Researcher: The target is a phage tail assembly protein: MTMLRIEHDFTLPVGLLGDDGTLHRDGTMRLATAADEILPLADPRVQRNPAYLSVILLSRVVTRVGAVETVTPRTIETLFAADLAHLQDLYNRINSVDEPDSATEGSCPNCGEEVRPGHERLGGSADIRSIG

The starting design is a 72-residue minibinder: SPEEEREMARIFREGNRRLAALGEGELADTFRNAFRVAVDQARRRPTGRARGFLAMLGRVARTLYEFELAAQ

Here is the predicted structure of the unmutated complex.
Amino acid sequence: MTMLRIEHDFTLPVGLLGDDGTLHRDGTMRLATAADEILPLADPRVQRNPAYLSVILLSRVVTRVGAVETVTPRTIETLFAADLAHLQDLYNRINSVDEPDSATEGSCPNCGEEVRPGHERLGGSADIRSIG
Amino acid sequence: SPEEEREMARIFREGNRRLAALGEGELADTFRNAFRVAVDQARRRPTGRARGFLAMLGRVARTLYEFELAAQ
Repeated sequence: MTMLRIEHDFTLPVGLLGDDGTLHRDGTMRLATAADEILPLADPRVQRNPAYLSVILLSRVVTRVGAVETVTPRTIETLFAADLAHLQDLYNRINSVDEPDSATEGSCPNCGEEVRPGHERLGGSADIRSIG
Repeated sequence: SPEEEREMARIFREGNRRLAALGEGELADTFRNAFRVAVDQARRRPTGRARGFLAMLGRVARTLYEFELAAQ
């Protein structure tokens, strides 16, 4: 069955420390709607701190983290940096499913560590260049 | 790679043109500021987090442009 998935499972690299002291690594993210991408721009917290946009947006589309059934902006705020980057990458991948995506797996230059001058793709983990 | 940097700069410039086509108001101003922050972060520290944020903003720009057209 090759149907469009509205919800996608994930496993966080580190994990969210829940209110009960448990580390929650598994969760789900749903596809974003237009409202999910527009309404966060009206949030005063985003207006004061533009970097907060990803927090608000992700809090709308992450539907569960382990036993945490109500994901809020505070939930996203408390993520470790690696977990946040993981969710950003997931968001970008699942929501680009309707777009023509480049078929780069056969032509991707090697990527290594993160440093650009004189070396390609030294930036590593979630590097757009490795796709290009 | 200098080619990828020039391509990224084109994307940023084209994104700014689409933002200029947005109507006046809080949404457009907020997005322009967020985009500037994201570009600065990606240029200074091209981490996966910075690139992920910039990519998310690319999607938001497309949606915002279509939303502004529908709202007018």

Where do they meet?

Modeller: Binder helices 2 and 3 lie against a largely helical site, where the target offers hydrophobic I38, L41, L53 and L57 alongside polar E37, Q47 and N92. All structures and binding effects here are computed from modelled interfaces, not measured.

Researcher: Binder M56 touches target S54, L57, L58, Q88 and Y91, and its backbone hydrogen-bonds to N92. How does binding shift, if at all, with M56E?

Modeller: Predicted binding shifts far downward, and no reliable pose emerges. Burying a charge in this largely hydrophobic pocket is probably costly. The starting design remains the template, the best so far, on which each variant is built.

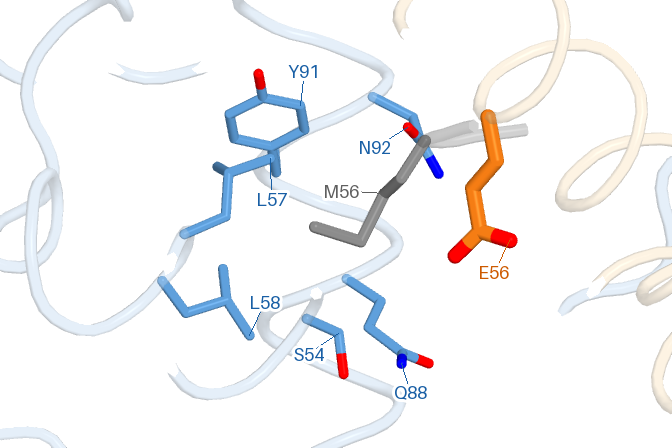
M56E overlaid on the template pose near target L57, L58 and Y91, with the old side chain gray, the new one orange and target residues blue. These views use one predicted model apiece and draw its polar contacts as dashes; only those that persist from model to model count as bonds in the text.

Researcher: Binder T63 touches target A34, E37 and I38, hydrogen-bonding to E37. Does T63I, with M56Y in that pocket, make a weaker or stronger partner?

Modeller: Much weaker, the prediction suggests, with no dependable pose. Tyrosine may crowd the pocket, and isoleucine cannot keep threonine's hydrogen bond, but their effects cannot be separated.

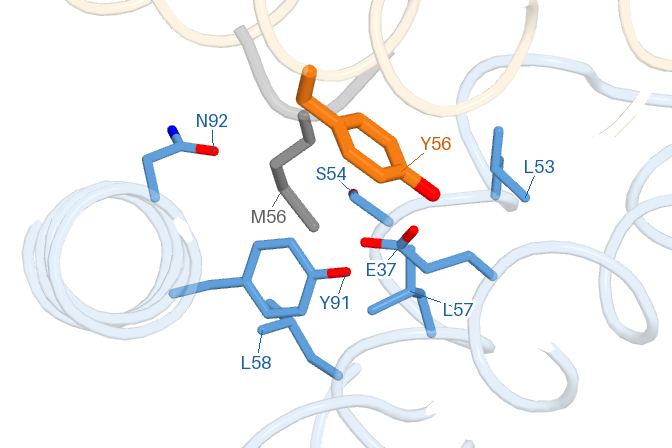
M56Y overlaid on the template pose near target S54, L57, L58 and Y91.

Researcher: Binder N33 only grazes target P50, and binder G48 has no lasting contact. Would N33R with G48R mature affinity?

Modeller: Yes, predicted affinity improves, and both enter the template. The pose shifts: R33 rests on target P50 and hydrogen-bonds to the Q47 backbone, while R48 meets target A85 and forms a salt bridge with D89. Their reach probably helps, though neither can be credited alone.

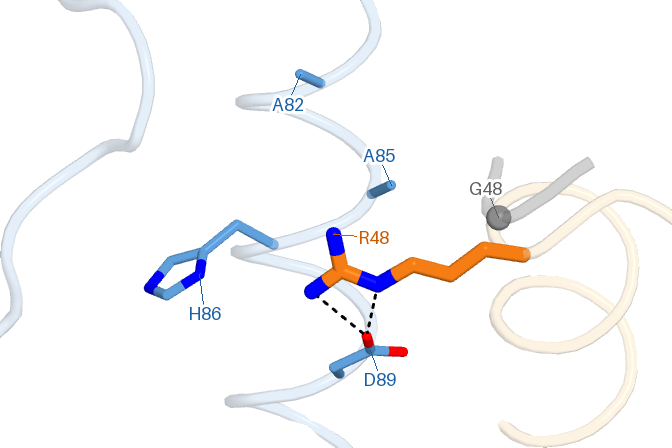
G48R near target A85 and D89, with the old binder overlaid on the new pose.

Researcher: Binder F67, late in helix 3, lies against target I38. How does binding shift with F67D?

Modeller: It hardly shifts in the prediction, so the template keeps F67. Aspartate still touches target I38, suggesting that the ring contributes little here.

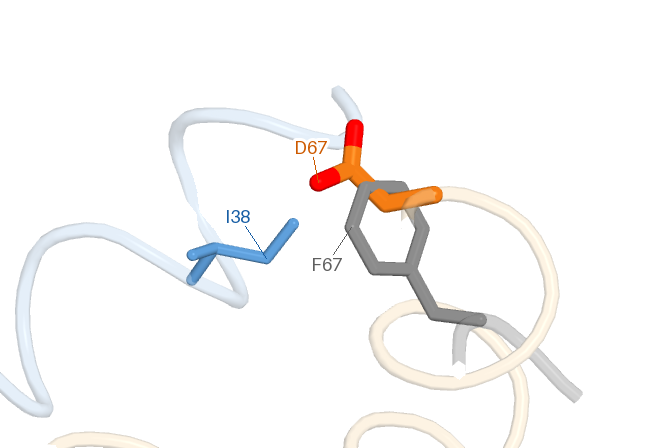
F67D beside target I38.

Researcher: Binder R13, in helix 1, has no regular contact, while F31, in helix 2, touches target L41. Is the R13A and F31E variant weaker or stronger?

Modeller: Far weaker, as modelled, and it cannot be placed with confidence. A carboxylate beside target L41 is a plausible cause, though R13A may contribute.

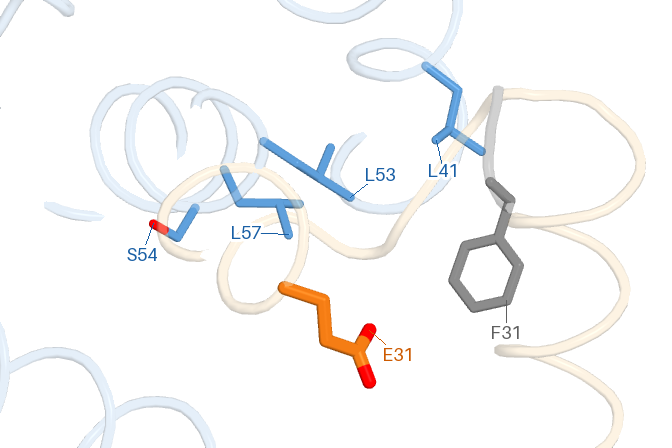
F31E overlaid on the template pose near target L41, L53 and L57.

Researcher: Binder T30 contacts target L41, V46 and Q47. Would T30I count as affinity-maturing?

Modeller: No, predicted affinity stays flat, and T30 remains. In a shifted pose, isoleucine keeps target L41 and Q47 but loses V46. This partly polar patch seems to accept either branched side chain.

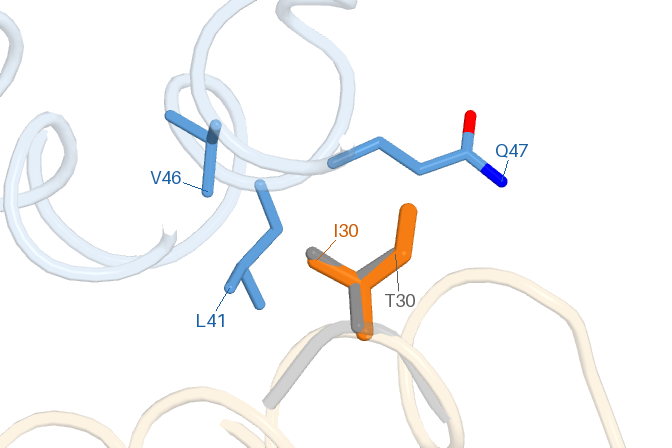
T30I beside target L41, V46 and Q47.

Researcher: Binder V60, in helix 3, sits against target E37. Does V60L move binding?

Modeller: Computed binding is about the same, so valine stays. Leucine additionally reaches target L53 and L57, but touching more surface brings no evident benefit.

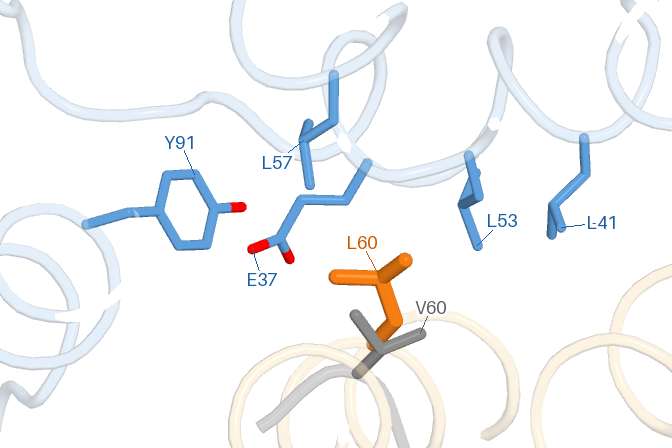
V60L among target E37, L53 and L57.

Researcher: Nearby, binder L57 touches target L53. Is the L57M variant a weaker or stronger partner?

Modeller: Stronger, by the prediction, and it becomes the template. Methionine keeps that contact, and the pose adjusts so that binder F31 also meets target L53. An unbranched, flexible side chain may let the helices settle better.

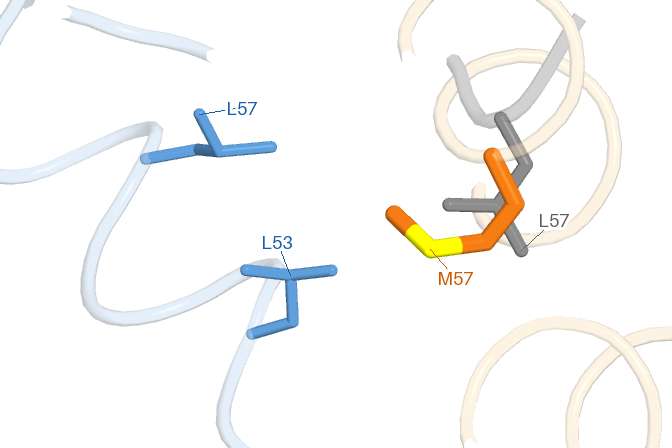
L57M beside target L53 and L57.

Researcher: Binder F31 now touches target L41 and L53. Would F31S mature affinity?

Modeller: Yes, it is predicted to, and S31 is carried forward. Serine keeps only target L41. As the pose moves, binder V60 trades target E37 for L41, and binder A34 leaves target P50. A small, uncharged residue may allow a better fit around that leucine.

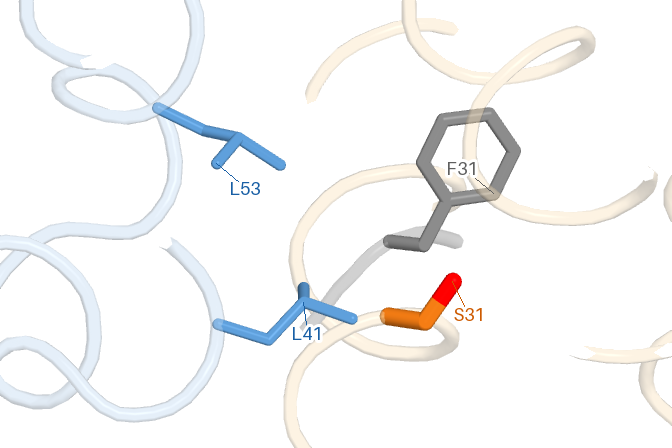
F31S beside target L41 and L53.

Researcher: Binder A42, in helix 2, has no consistent target contact. How does binding shift with A42V?

Modeller: No real shift in binding is predicted, and the template stands. The pose changes, but valine finds no lasting partner either, which may explain the tolerance.

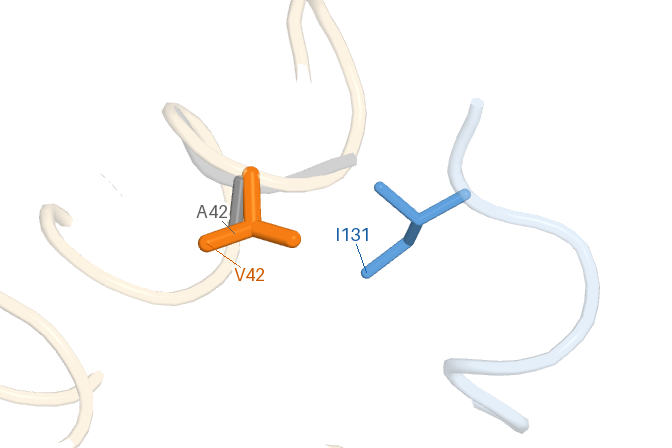
A42V with target I131, the old binder overlaid on the new pose.

Researcher: The backbone of binder G52 hydrogen-bonds to target N92, and binder V60 touches target L41. Is G52N with V60M weaker or stronger?

Modeller: Weaker, it appears from the prediction, so neither is kept. Both old contacts survive. N52 adds target Q88, D89 and a hydrogen bond to the A85 backbone, M60 adds target L53, and binder R59 settles against target E37. The contacts don't explain the loss, though either larger residue might strain the fit.

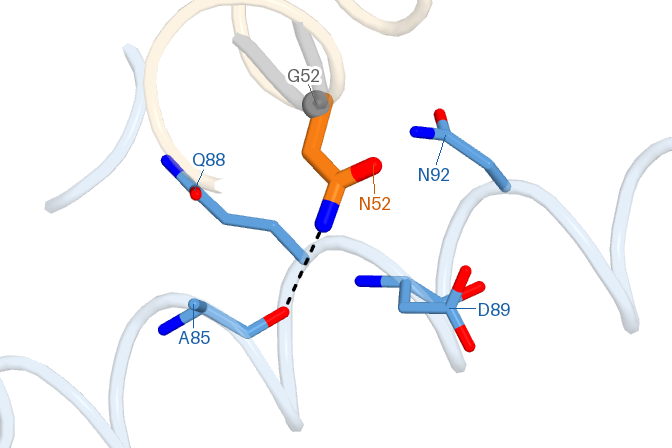
G52N near target A85, Q88, D89 and N92, with the old binder overlaid on the new pose.

Researcher: Binder R48 touches target A85 and pairs with D89. Is R48H an affinity-maturing substitution?

Modeller: No, it erodes predicted affinity, so R48 stays. Histidine touches and hydrogen-bonds to target D89, but is shorter and mostly neutral. The binder shifts, bringing helix 1 against target I6 and its own E4 near the like-charged target E7. Binder R49 loses target L84, and binder R62 loses its salt bridge to target E99. Poorer charge pairing is a likely cause.

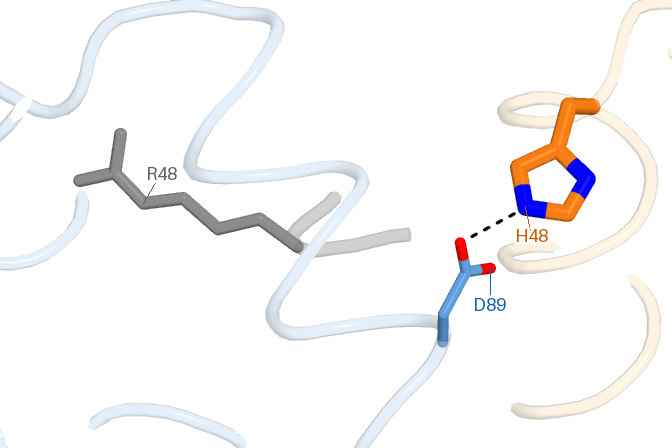
R48H beside target D89, with the old binder overlaid on the new pose.

Researcher: Binder A55 just brushes target N92. Which way does binding go, if either, with A55P?

Modeller: Sharply downward in the prediction, leaving no trustworthy pose, so alanine stays. Proline lacks the amide hydrogen that helices use, and probably distorts helix 3 right beside binder M56.

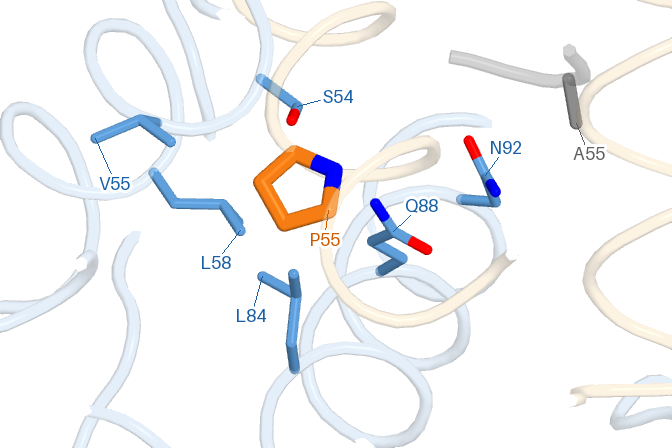
A55P overlaid on the template pose near target L58, Q88 and N92.

Researcher: Binder R51, also in helix 3, makes no sustained contact. Is the R51M variant weaker or stronger?

Modeller: Weaker, as computed, and it is set aside. Methionine makes no sustained contact either. The pose shifts, with helix 1 meeting target I6, T33 and L39 while binder R49 leaves target L84. No direct contact accounts for the decline.

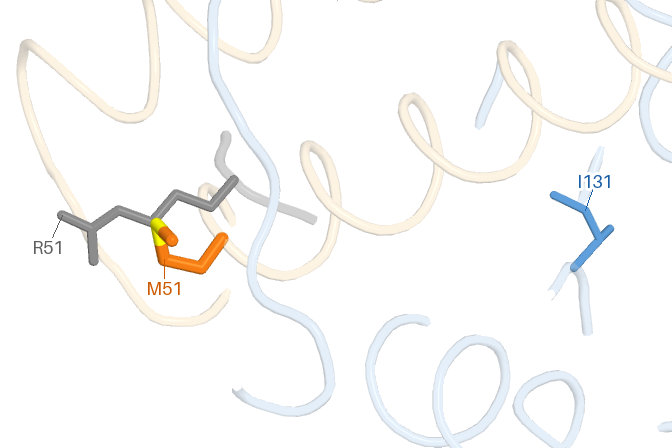
R51M with target I131.

Researcher: Binder E26, in helix 2, lies against target Q47 and hydrogen-bonds to it. Would E26L mature affinity?

Modeller: No, expected affinity erodes severely and the pose becomes uncertain, so E26 remains. Leucine's side chain cannot make that hydrogen bond, which may help position the helix.

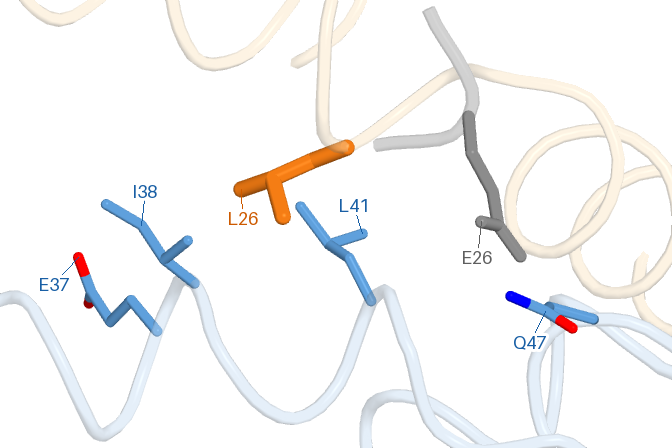
E26L overlaid on the template pose near target L41 and Q47.

Researcher: Binder F12, in helix 1, has no stable contact with the target. How does binding respond to F12I?

Modeller: Predicted binding shifts upward, and I12 joins the template. Isoleucine also stays off the target, and binder R49 loses target L84, so the contacts offer no explanation. Packing within the binder may improve.

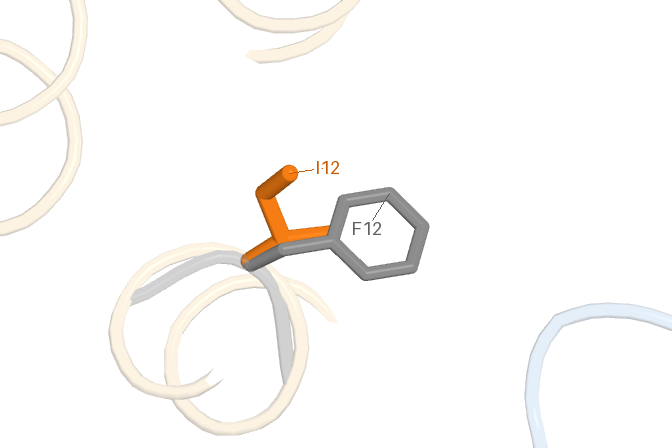
F12I, with the old binder overlaid on the new pose and no target residue close enough to draw.

Researcher: Binder R18 has no regular partner, while M56 still occupies the pocket around target L57, L58 and Y91. Is R18M with M56H weaker or stronger?

Modeller: Much weaker, the prediction indicates, and neither is adopted. M18 stays clear of the target. H56 hydrogen-bonds to target S54 and keeps L57, Y91 and N92, but loses L58 and Q88. Binder A34 regains target P50, while binder E26 loses target Q47. A polar ring probably fills the pocket poorly, though R18M may share the blame.

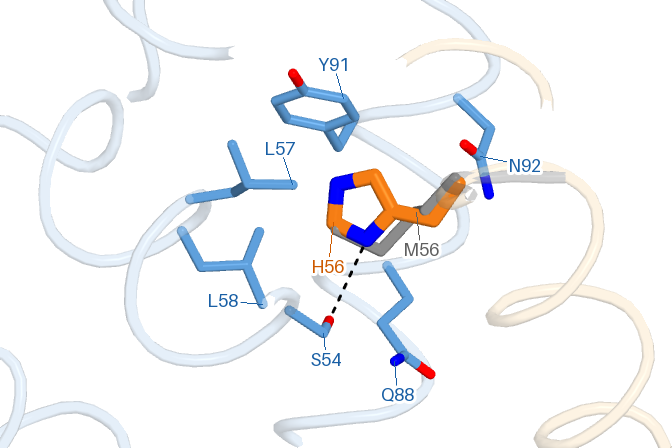
M56H among target S54, L57, L58, Q88 and Y91, with the old binder overlaid on the new pose.

Researcher: Which design is best overall?

Modeller: The template carrying F12I, F31S, N33R, G48R and L57M, which has a confidently modelled interface and far better predicted binding than the start: SPEEEREMARIIREGNRRLAALGEGELADTSRRAFRVAVDQARRRPTRRARGFLAMMGRVARTLYEFELAAQ

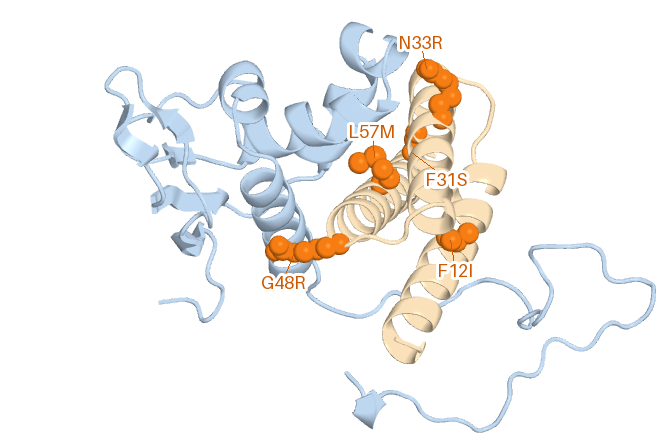
The final complex, with the target pale blue, the binder pale orange and side chains that differ from the start as orange spheres.

Researcher: What does this target want from a binder?

Modeller: The predictions favor an unbroken helix 3 that places flexible, hydrophobic M56 against target L57, L58 and Y91, and a second methionine, binder M57, against target L53. Beside target L41, they prefer small, neutral serine to phenylalanine at binder position 31.

Around that core, they favor polar side chains with reach: binder E26 for target Q47, binder R48 for target D89, and perhaps binder R33 for the target's Q47 backbone, though it is never changed alone. Binder R59 and T63 engage target E37. Away from the interface, binder I12 and R51 are preferred, while positions 30, 42, 60 and 67 tolerate the single substitutions tried.

They argue against glutamate at binder position 56, proline at 55, leucine at 26 and histidine at 48. Rings at 56, glutamate at 31 and asparagine at 52 also look unfavorable, but that evidence comes only from paired substitutions.